Nanobody swaps against a Pricia T9SS type A sorting domain-containing protein

The chemical problem at this site was how to cover valines and aromatic rings on a few strands and a loop while accommodating the backbone polar groups and charged side chains among them. The target was a T9SS type A sorting domain-containing protein from Pricia, and the binder was a nanobody. Every structure and effect reported here came from computer prediction, not measurement.

Target sequence: MRIFYFSLFLLLTFTLTAQEPADFLNGRKLGTSEVKLYPNPTFGGVVNILTQANADKEITVYDVFGEVVLKDQINGKTLDVSRLAPGVYVLQISEGQQTITRKLVVK

Starting nanobody: QVQLVESGGGLVRTGGSLRLSCAASGSTFSIKIAKWYRQAPGLQREWIATIYAGGIAFYASSVEGRFTGSRENEETVYLYLNNLEPEDTAVYYCEVKFFGSDPSYWGQGTQVTVSS

Predicted starting complex, target first:
């Protein structure tokens, strides 16, 4: 079930009241919720994307309008962002069957 | 097959609020990116917001601080319009891209009218 993969990357929700935000009460932290992205802000160069699994990742970077400005596959934690102009971006990080989004600020 | 329906528009007085919704049906994939636009008569369509999966959102300066995008589930995106002014009068559209799919889908629009 494709929706079930998406939920594993971002949130696992319970049916109890279904109105709580994605916090400890609404269930459990998925392993994917502990993605570390640093440095952020960055002055360019390389940023690190640290996940629990630390497996191969497909990275898509979007600008604020939803347009793809960078796509890369990495087999570790380092992403080269030296080509990004200063601005705010959204990283879509796909690792295994999970996908996570994070905001990146390039100065 | 895939249908997007915007709703929640209407007539409201200056200073009022509305909640627009953009609901998807017929897709087996969740929404990756949702964008909101508006178009007043005789003007070009204006981008006003982008909302990503996971809830990260960005806004045009003309609406930042007054409009808030949110997601309640994988198939519906909301836009809360607060402190509305007559200049906000327009047809509001959503554009959606799904995971696992390349094309964007557009709704038919919902009219927002702000009276003095």
């Amino acid at each position: 079930m494709r929706i079930f993969y998406f939920s594993l990357f971002l949130l696992l929700t319970f049916t109890l009241t279904a109105q709580e935000p994605a916090d400890f009460l609404n269930g459990r932290k998925l392993g994917t919720s502990e993605v570390k992205l640093y440095p952020n802000p960055t002055f360019g160069g390389v940023v690190n994307i640290l996940t629990q699994a630390n497996a191969d990742k497909e990275i898509t970077v979007y600008d604020v309008f939803g347009e793809v400005v960078l796509k890369d596959q990495i087999n570790g934690k380092t992403l080269d962002v030296s080509r990004l102009a200063p601005g705010v971006y959204v990283l879509q990080i796909s690792e295994g069957q999970q996908t996570i989004t994070r905001k990146l600020v390039v100065k | 097959q895939v249908q997007l329906v915007e709703s929640g528009g209407g007539l409201v007085r200056t200073g009022g609020s509305l909640r627009l919704s953009c609901a998807a049906s017929g897709s087996t994939f969740s929404i990756k990116i949702a964008k909101w636009y508006r178009q007043a008569p005789g003007l070009q369509r204006e981008w006003i917001a982008t909302i990503y999966a996971g809830g990260i959102a960005f806004y045009a300066s003309s609406v930042e601080g007054r409009f808030t995008g949110s997601r309640e589930n994988e198939e519906t995106v909301y836009l809360y319009l607060n402190n509305l002014e007559p200049e906000d009068t327009a047809v509001y559209y959503c554009e959606v891209k799904f995971f696992g799919s390349d094309p964007s889908y557009w709704g038919q629009g919902t009219q927002v009218t702000v009276s003095s």

Numbering runs sequentially along each chain, not by an antibody scheme. Each round's swaps were made in the parent, meaning the best nanobody so far.

Round 1. Phe58→Tyr changed a CDR2 ring that lay against target Val64, Val88, Val90 and Lys103. Predicted affinity turned out lower, and the parent stayed. The variant could not be placed reliably on the target, but a hydroxyl may have been costly to bury among those valines.

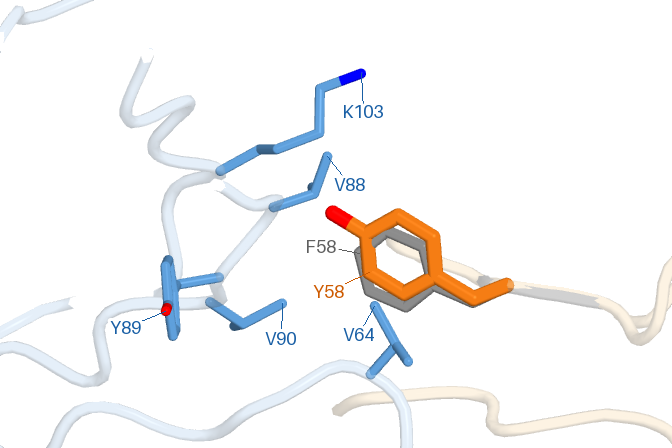
Phe58→Tyr overlaid on the parent's pose near Val64, Val88, Val90 and Lys103, with the old side chain gray, the new one orange and target residues blue. Here and below, any dashes link polar atoms that lie close in one sampled model; the text follows the consensus of the predictions, so the two can differ.

Round 2. Phe29→Tyr + Ile33→Val + Thr50→Asp + Tyr52→Phe spanned CDR1 and CDR2. Phe29 had no regular partner, Ile33 touched target Tyr62 and Gly66, and Thr50 hydrogen-bonded to the target's Val64 backbone. Tyr52 contacted target Tyr62, Gly66 and Val90 and hydrogen-bonded to the backbone at Asp63 and Gly66. The modelled effect on binding was strongly unfavorable, so the set was dropped. No trustworthy pose emerged, and no single swap could be blamed.

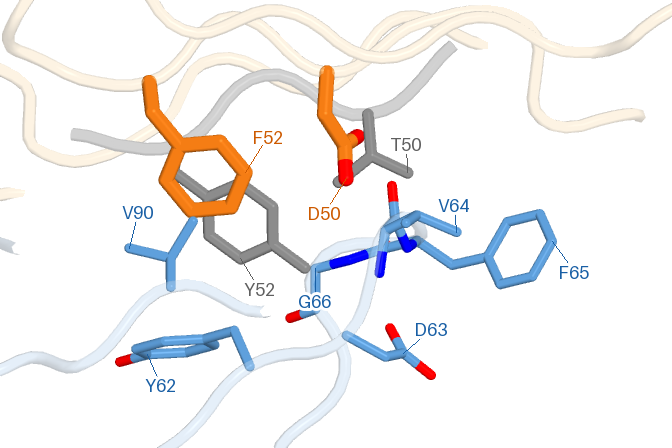
Tyr52→Phe and Thr50→Asp beside target Tyr62 through Gly66 and Val90.

Round 3. Tyr52→Phe alone removed the hydroxyl from that same ring, with its two bonds to the target backbone. It seemed highly favorable to predicted binding and became the parent. In a shifted pose, Phe52 kept all three packing partners without the hydrogen bonds, and binder Thr50 now packed against target Val64. Those bonds probably had not repaid the cost of burying the hydroxyl. Round 2's loss therefore likely involved its other swaps.

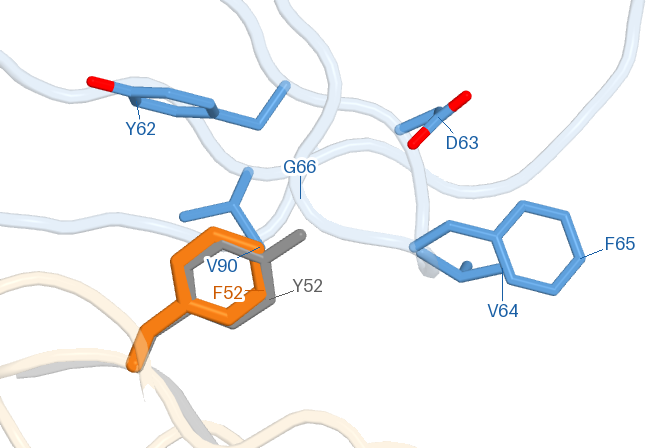
Tyr52→Phe with target Tyr62, Asp63, Gly66 and Val90.

Round 4. Thr28→Glu altered a CDR1 residue with no consistent contact. Computed affinity was essentially unchanged, and the parent stood. Glu28 only grazed target Leu25 and Asn26, apparently too peripheral for its charge to matter.

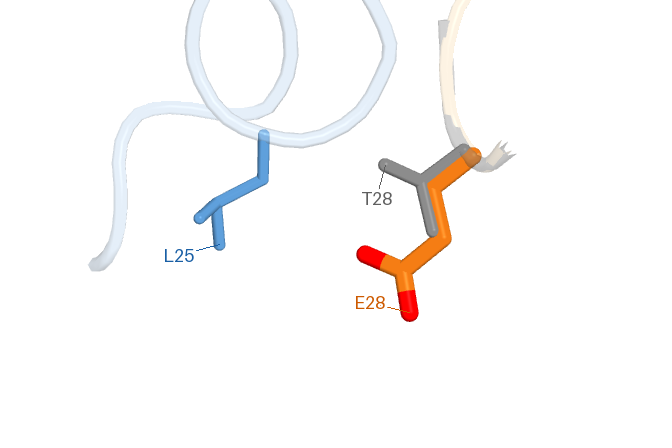
Thr28→Glu near target Leu25, with the old binder overlaid on the new pose.

Round 5. Ala53→Pro changed a CDR2 residue whose backbone hydrogen-bonded to target Thr101. The predicted effect was favorable, and the swap was carried forward. Pro53 kept that bond and also packed against Thr101, while a pose shift let binder Lys32 hydrogen-bond to target Tyr62. Proline plausibly added nonpolar contact and stiffened the loop.

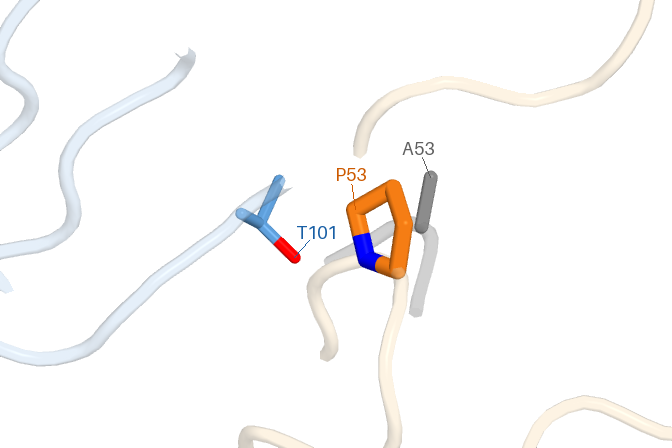
Ala53→Pro beside target Thr101.

Round 6. Ile33→Phe + Lys35→Arg + Gly54→Asp + Phe99→Leu involved all three CDRs. Ile33 met target Tyr62 and Gly66, and Lys35 rested against target Phe65 and bonded to its backbone. Gly54 brushed target Thr101, as Phe99 did Gln92 and Thr99. The set appeared very unfavorable to modelled binding and was discarded. Arg35 gained a salt bridge to target Glu67 and Asp54 bonded to the Thr101 backbone, but the packing at 35 and the hydrogen bonds of binder Lys32 and Pro53 disappeared. Larger side chains at 33 and 35 may have crowded the target loop.

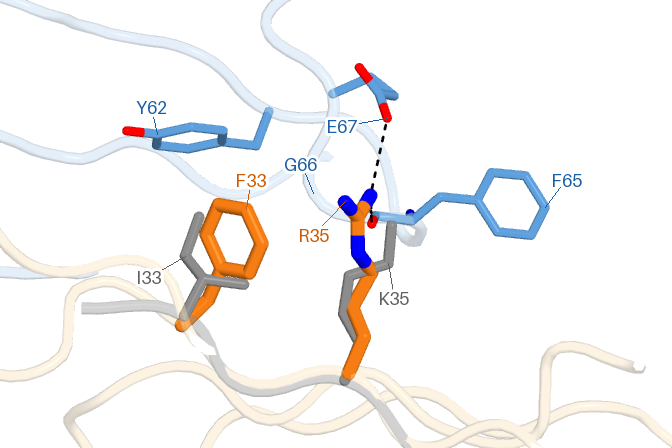
Lys35→Arg and Ile33→Phe near target Tyr62, Phe65, Gly66 and Glu67, with the old binder overlaid on the new pose.

Round 7. Ser30→Gly trimmed a CDR1 residue that lacked a steady partner. Predicted affinity came out about level, so the parent remained. Gly30 skimmed target Asn26, and the pose moved. Binder Pro53 lost its hydrogen bond, suggesting that this bond contributed little.

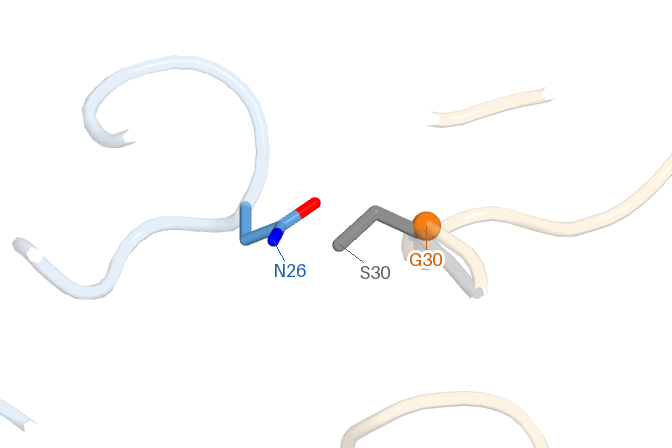
Ser30→Gly near target Asn26, with the old binder overlaid on the new pose.

Round 8. Lys35→Trp replaced the side chain that lay against target Phe65 and bonded to its backbone. The computed effect was severely unfavorable, and Lys35 stayed. There was no dependable pose to inspect, but a rigid indole probably could neither fit the space nor reproduce lysine's reach to the backbone.

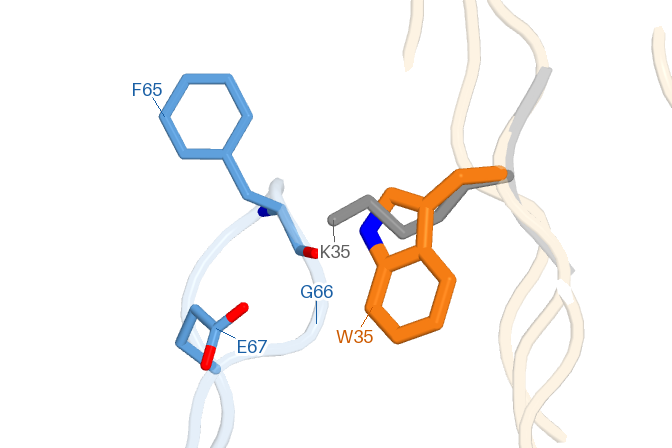
Lys35→Trp overlaid on the parent's pose beside target Phe65, Gly66 and Glu67.

Round 9. Asp102→Glu lengthened a CDR3 residue that made no lasting target contact. It seemed inconsequential for predicted binding and was not kept. Glu102 found no partner either. Binder Pro53 lost both its bond and its packing with target Thr101, so round 5's gain may have owed more to loop shape than to contact.

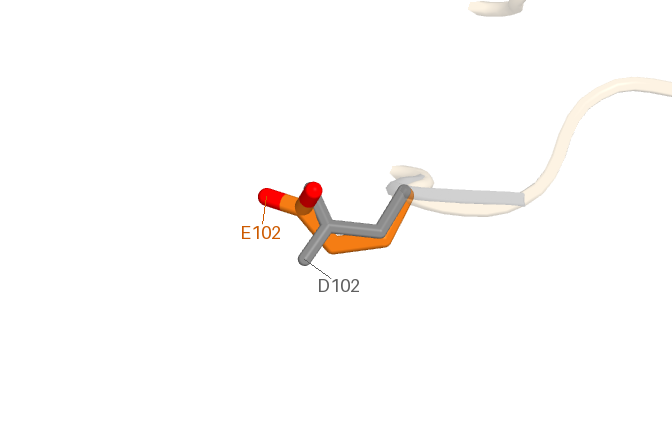
Asp102→Glu, with the old binder overlaid on the new pose and no target residue close enough to draw.

Round 10. Lys32→Arg + Ile33→Leu + Pro53→Lys + Phe99→Leu changed residues that respectively bonded to target Tyr62, touched Tyr62 and Gly66, engaged Thr101, and grazed Gln92 and Thr99. Modelled affinity turned out far lower, and the parent held. The hydrogen bonds at 32 and 53 survived, and binder Lys35 gained a salt bridge to target Glu67. However, Leu33 no longer reached Tyr62, Leu99 lost contact, and packing by binder positions 35, 50 and 53 vanished. Lost packing was the likely problem, though no one swap was isolated.

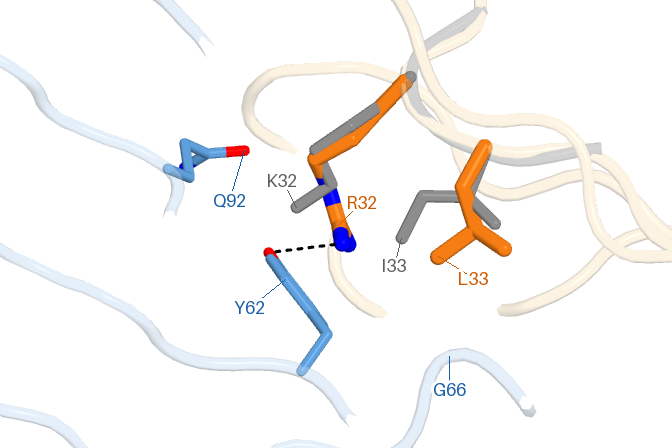
Lys32→Arg and Ile33→Leu near target Tyr62, Gly66 and Gln92, with the old binder overlaid on the new pose.

Round 11. Ile33→Thr put a smaller, polar side chain where isoleucine covered target Tyr62 and Gly66. The predicted effect was heavily unfavorable, so Ile33 was retained. Thr33 held neither contact, and a new salt bridge from binder Lys35 to target Glu67 did not compensate. Isoleucine's nonpolar shape evidently mattered, which may partly explain rounds 2, 6 and 10.

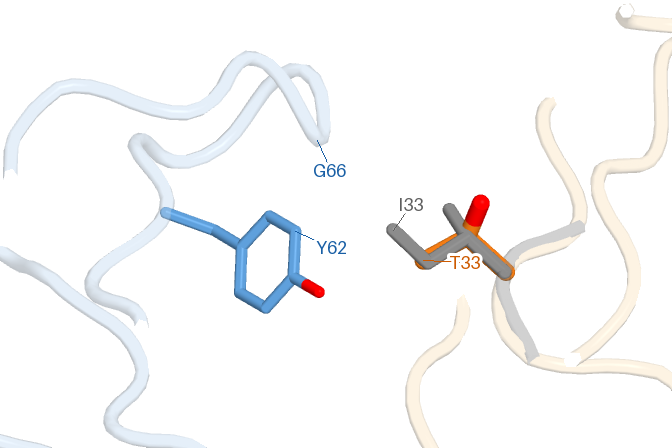
Ile33→Thr beside target Tyr62 and Gly66.

Round 12. Ser30→Gly + Gly54→Ala + Gly55→Asp + Phe99→Trp changed residues with little contact: Ser30 and Gly55 had nothing steady, Gly54 brushed target Thr101, and Phe99 brushed target Gln92 and Thr99. The combination appeared favorable to computed binding and became the parent. Trp99 packed against both partners, while the other three stayed marginal. The pose shifted, with binder Lys35 and Lys97 both pairing with target Glu67, although Pro53 lost its hydrogen bond and Ile56 left target Val90. The larger indole was a plausible contributor but was never tested alone.

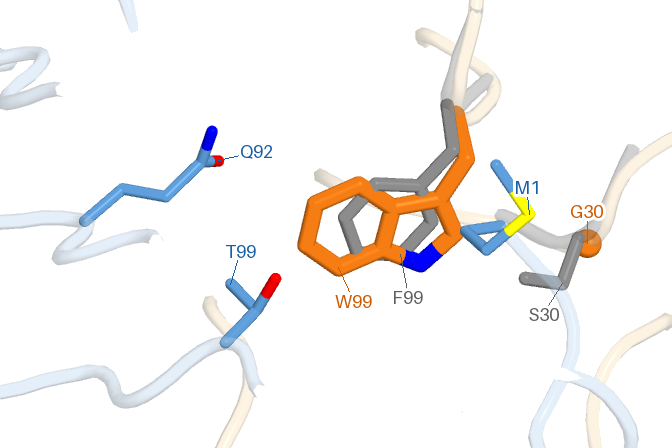
Phe99→Trp and Ser30→Gly with target Met1, Gln92 and Thr99, the old binder overlaid on the new pose.

Round 13. Phe29→Asn removed a CDR1 ring that now rested on target Met1. Predicted affinity hardly moved, and the parent stayed. Asn29 made no stable contact, and the shifted pose lacked the salt bridge from binder Lys97. Both interactions looked dispensable.

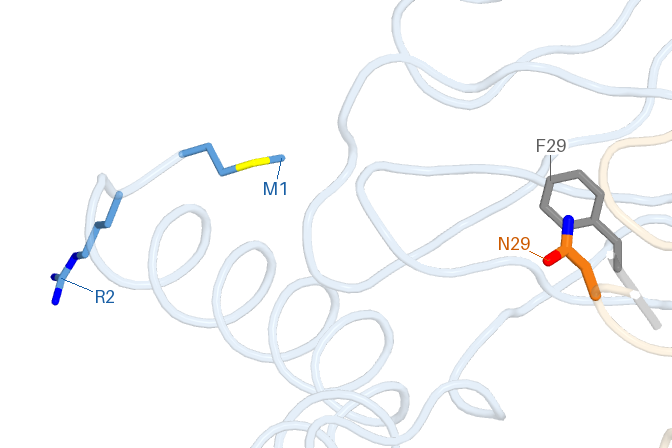
Phe29→Asn near target Met1 and Arg2.

Round 14. Phe29→Tyr + Gly30→Glu + Ile33→Val + Thr50→Met altered three contact residues and the uninvolved Gly30. Phe29 touched target Met1, Ile33 touched Tyr62 and Gly66, and Thr50 both packed against Val64 and bonded to its backbone. The modelled effect was strongly unfavorable, and the set was rejected. Glu30 bonded to target Thr99, but Val33 lost Gly66 and Met50 packed against Val64 and Gly66 without the hydrogen bond. Binder Lys32 switched partners, and Lys35 let go of target Phe65. The changes at 33 and 50 may have loosened the grip on this loop.

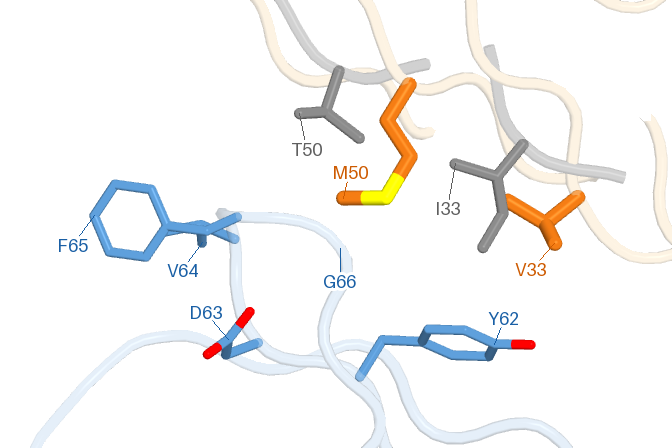
Thr50→Met and Ile33→Val along target Tyr62 through Gly66.

Round 15. Phe29→Leu put an aliphatic side chain in place of the ring on target Met1. It seemed to make little difference to predicted binding and was not adopted. The pose shifted and Leu29 had no steady partner, again suggesting a tolerant position.

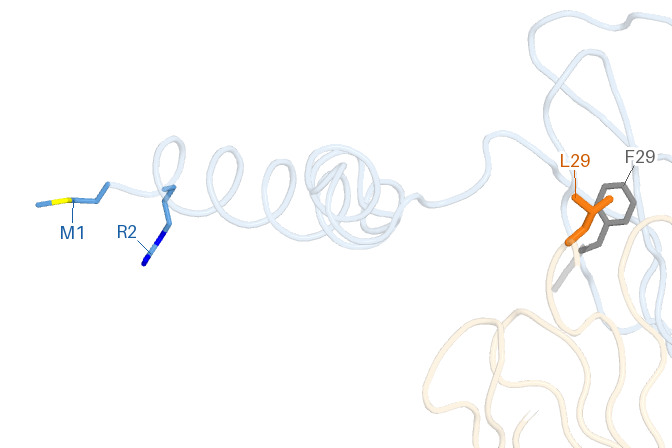
Phe29→Leu near target Met1 and Arg2.

Round 16. Ile33→Phe + Phe52→Trp + Trp99→Gln + Gly100→Asp changed both residues covering target Tyr62 and Gly66, the indole on target Gln92 and Thr99, and a glycine with no regular contact. Computed affinity fell sharply, and the parent stood. Phe33 lost Tyr62, Trp52 traded Gly66 for Gln92 and Thr101, and Gln99 disengaged. Asp100 bonded to target Tyr62, but both salt bridges to Glu67 broke. Two enlarged side chains may have pushed the binder out of register.

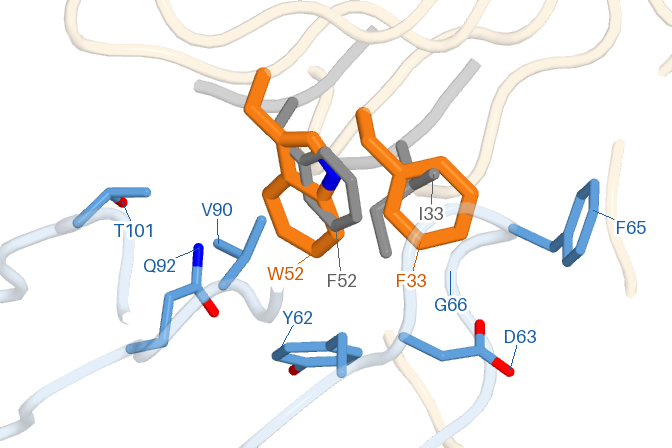
Phe52→Trp and Ile33→Phe with target Tyr62, Gly66, Val90, Gln92 and Thr101.

Round 17. Phe58→Ile replaced the ring spanning target Val64, Val88, Val90 and Lys103. The predicted effect was highly unfavorable, and Phe58 stayed. Ile58 reached only Val64, and in the shifted pose binder Thr50 and Trp99 also lost some packing. Taken with round 1, this suggested that the patch needed a broad ring without a polar tip.

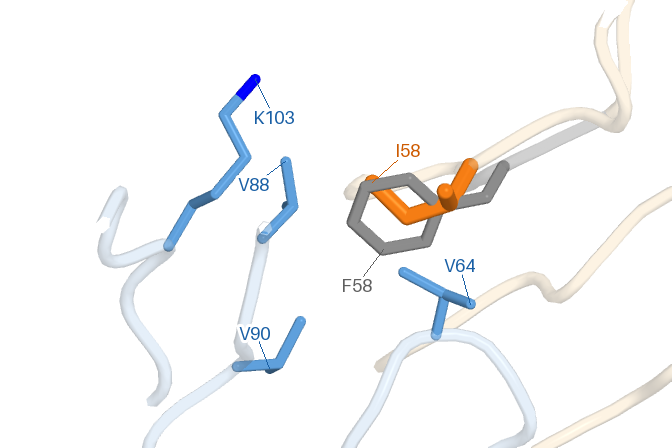
Phe58→Ile beside target Val64, Val88, Val90 and Lys103.

The best design was the round 12 parent, carrying Ser30→Gly + Tyr52→Phe + Ala53→Pro + Gly54→Ala + Gly55→Asp + Phe99→Trp. It had a confidently modelled interface and was predicted to bind far better than the start.

Final nanobody: QVQLVESGGGLVRTGGSLRLSCAASGSTFGIKIAKWYRQAPGLQREWIATIFPADIAFYASSVEGRFTGSRENEETVYLYLNNLEPEDTAVYYCEVKFWGSDPSYWGQGTQVTVSS

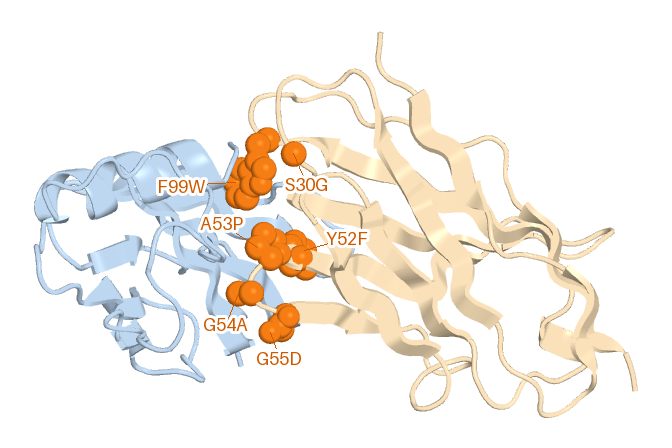
The final complex, with the target pale blue, the binder pale orange and side chains differing from the start as orange spheres.

The predictions favored close nonpolar packing around the target's Tyr62 to Gly66 stretch and neighboring valines: Ile at binder position 33, Phe at 52 and 58, and the slender Lys35 against target Phe65. They also favored Pro53 near target Thr101 and, less certainly, Trp99 over target Gln92 and Thr99. Binder Thr50 was changed only in combination, and Trp47 and Ile56 made contacts that went untested. Binder positions 28, 29, 30 and 102 tolerated the single swaps tried. The predictions argued against hydroxyls on the rings at 52 and 58, a smaller side chain at 33 or 58, a bulky ring at 35, and trading packing for extra salt bridges or hydrogen bonds.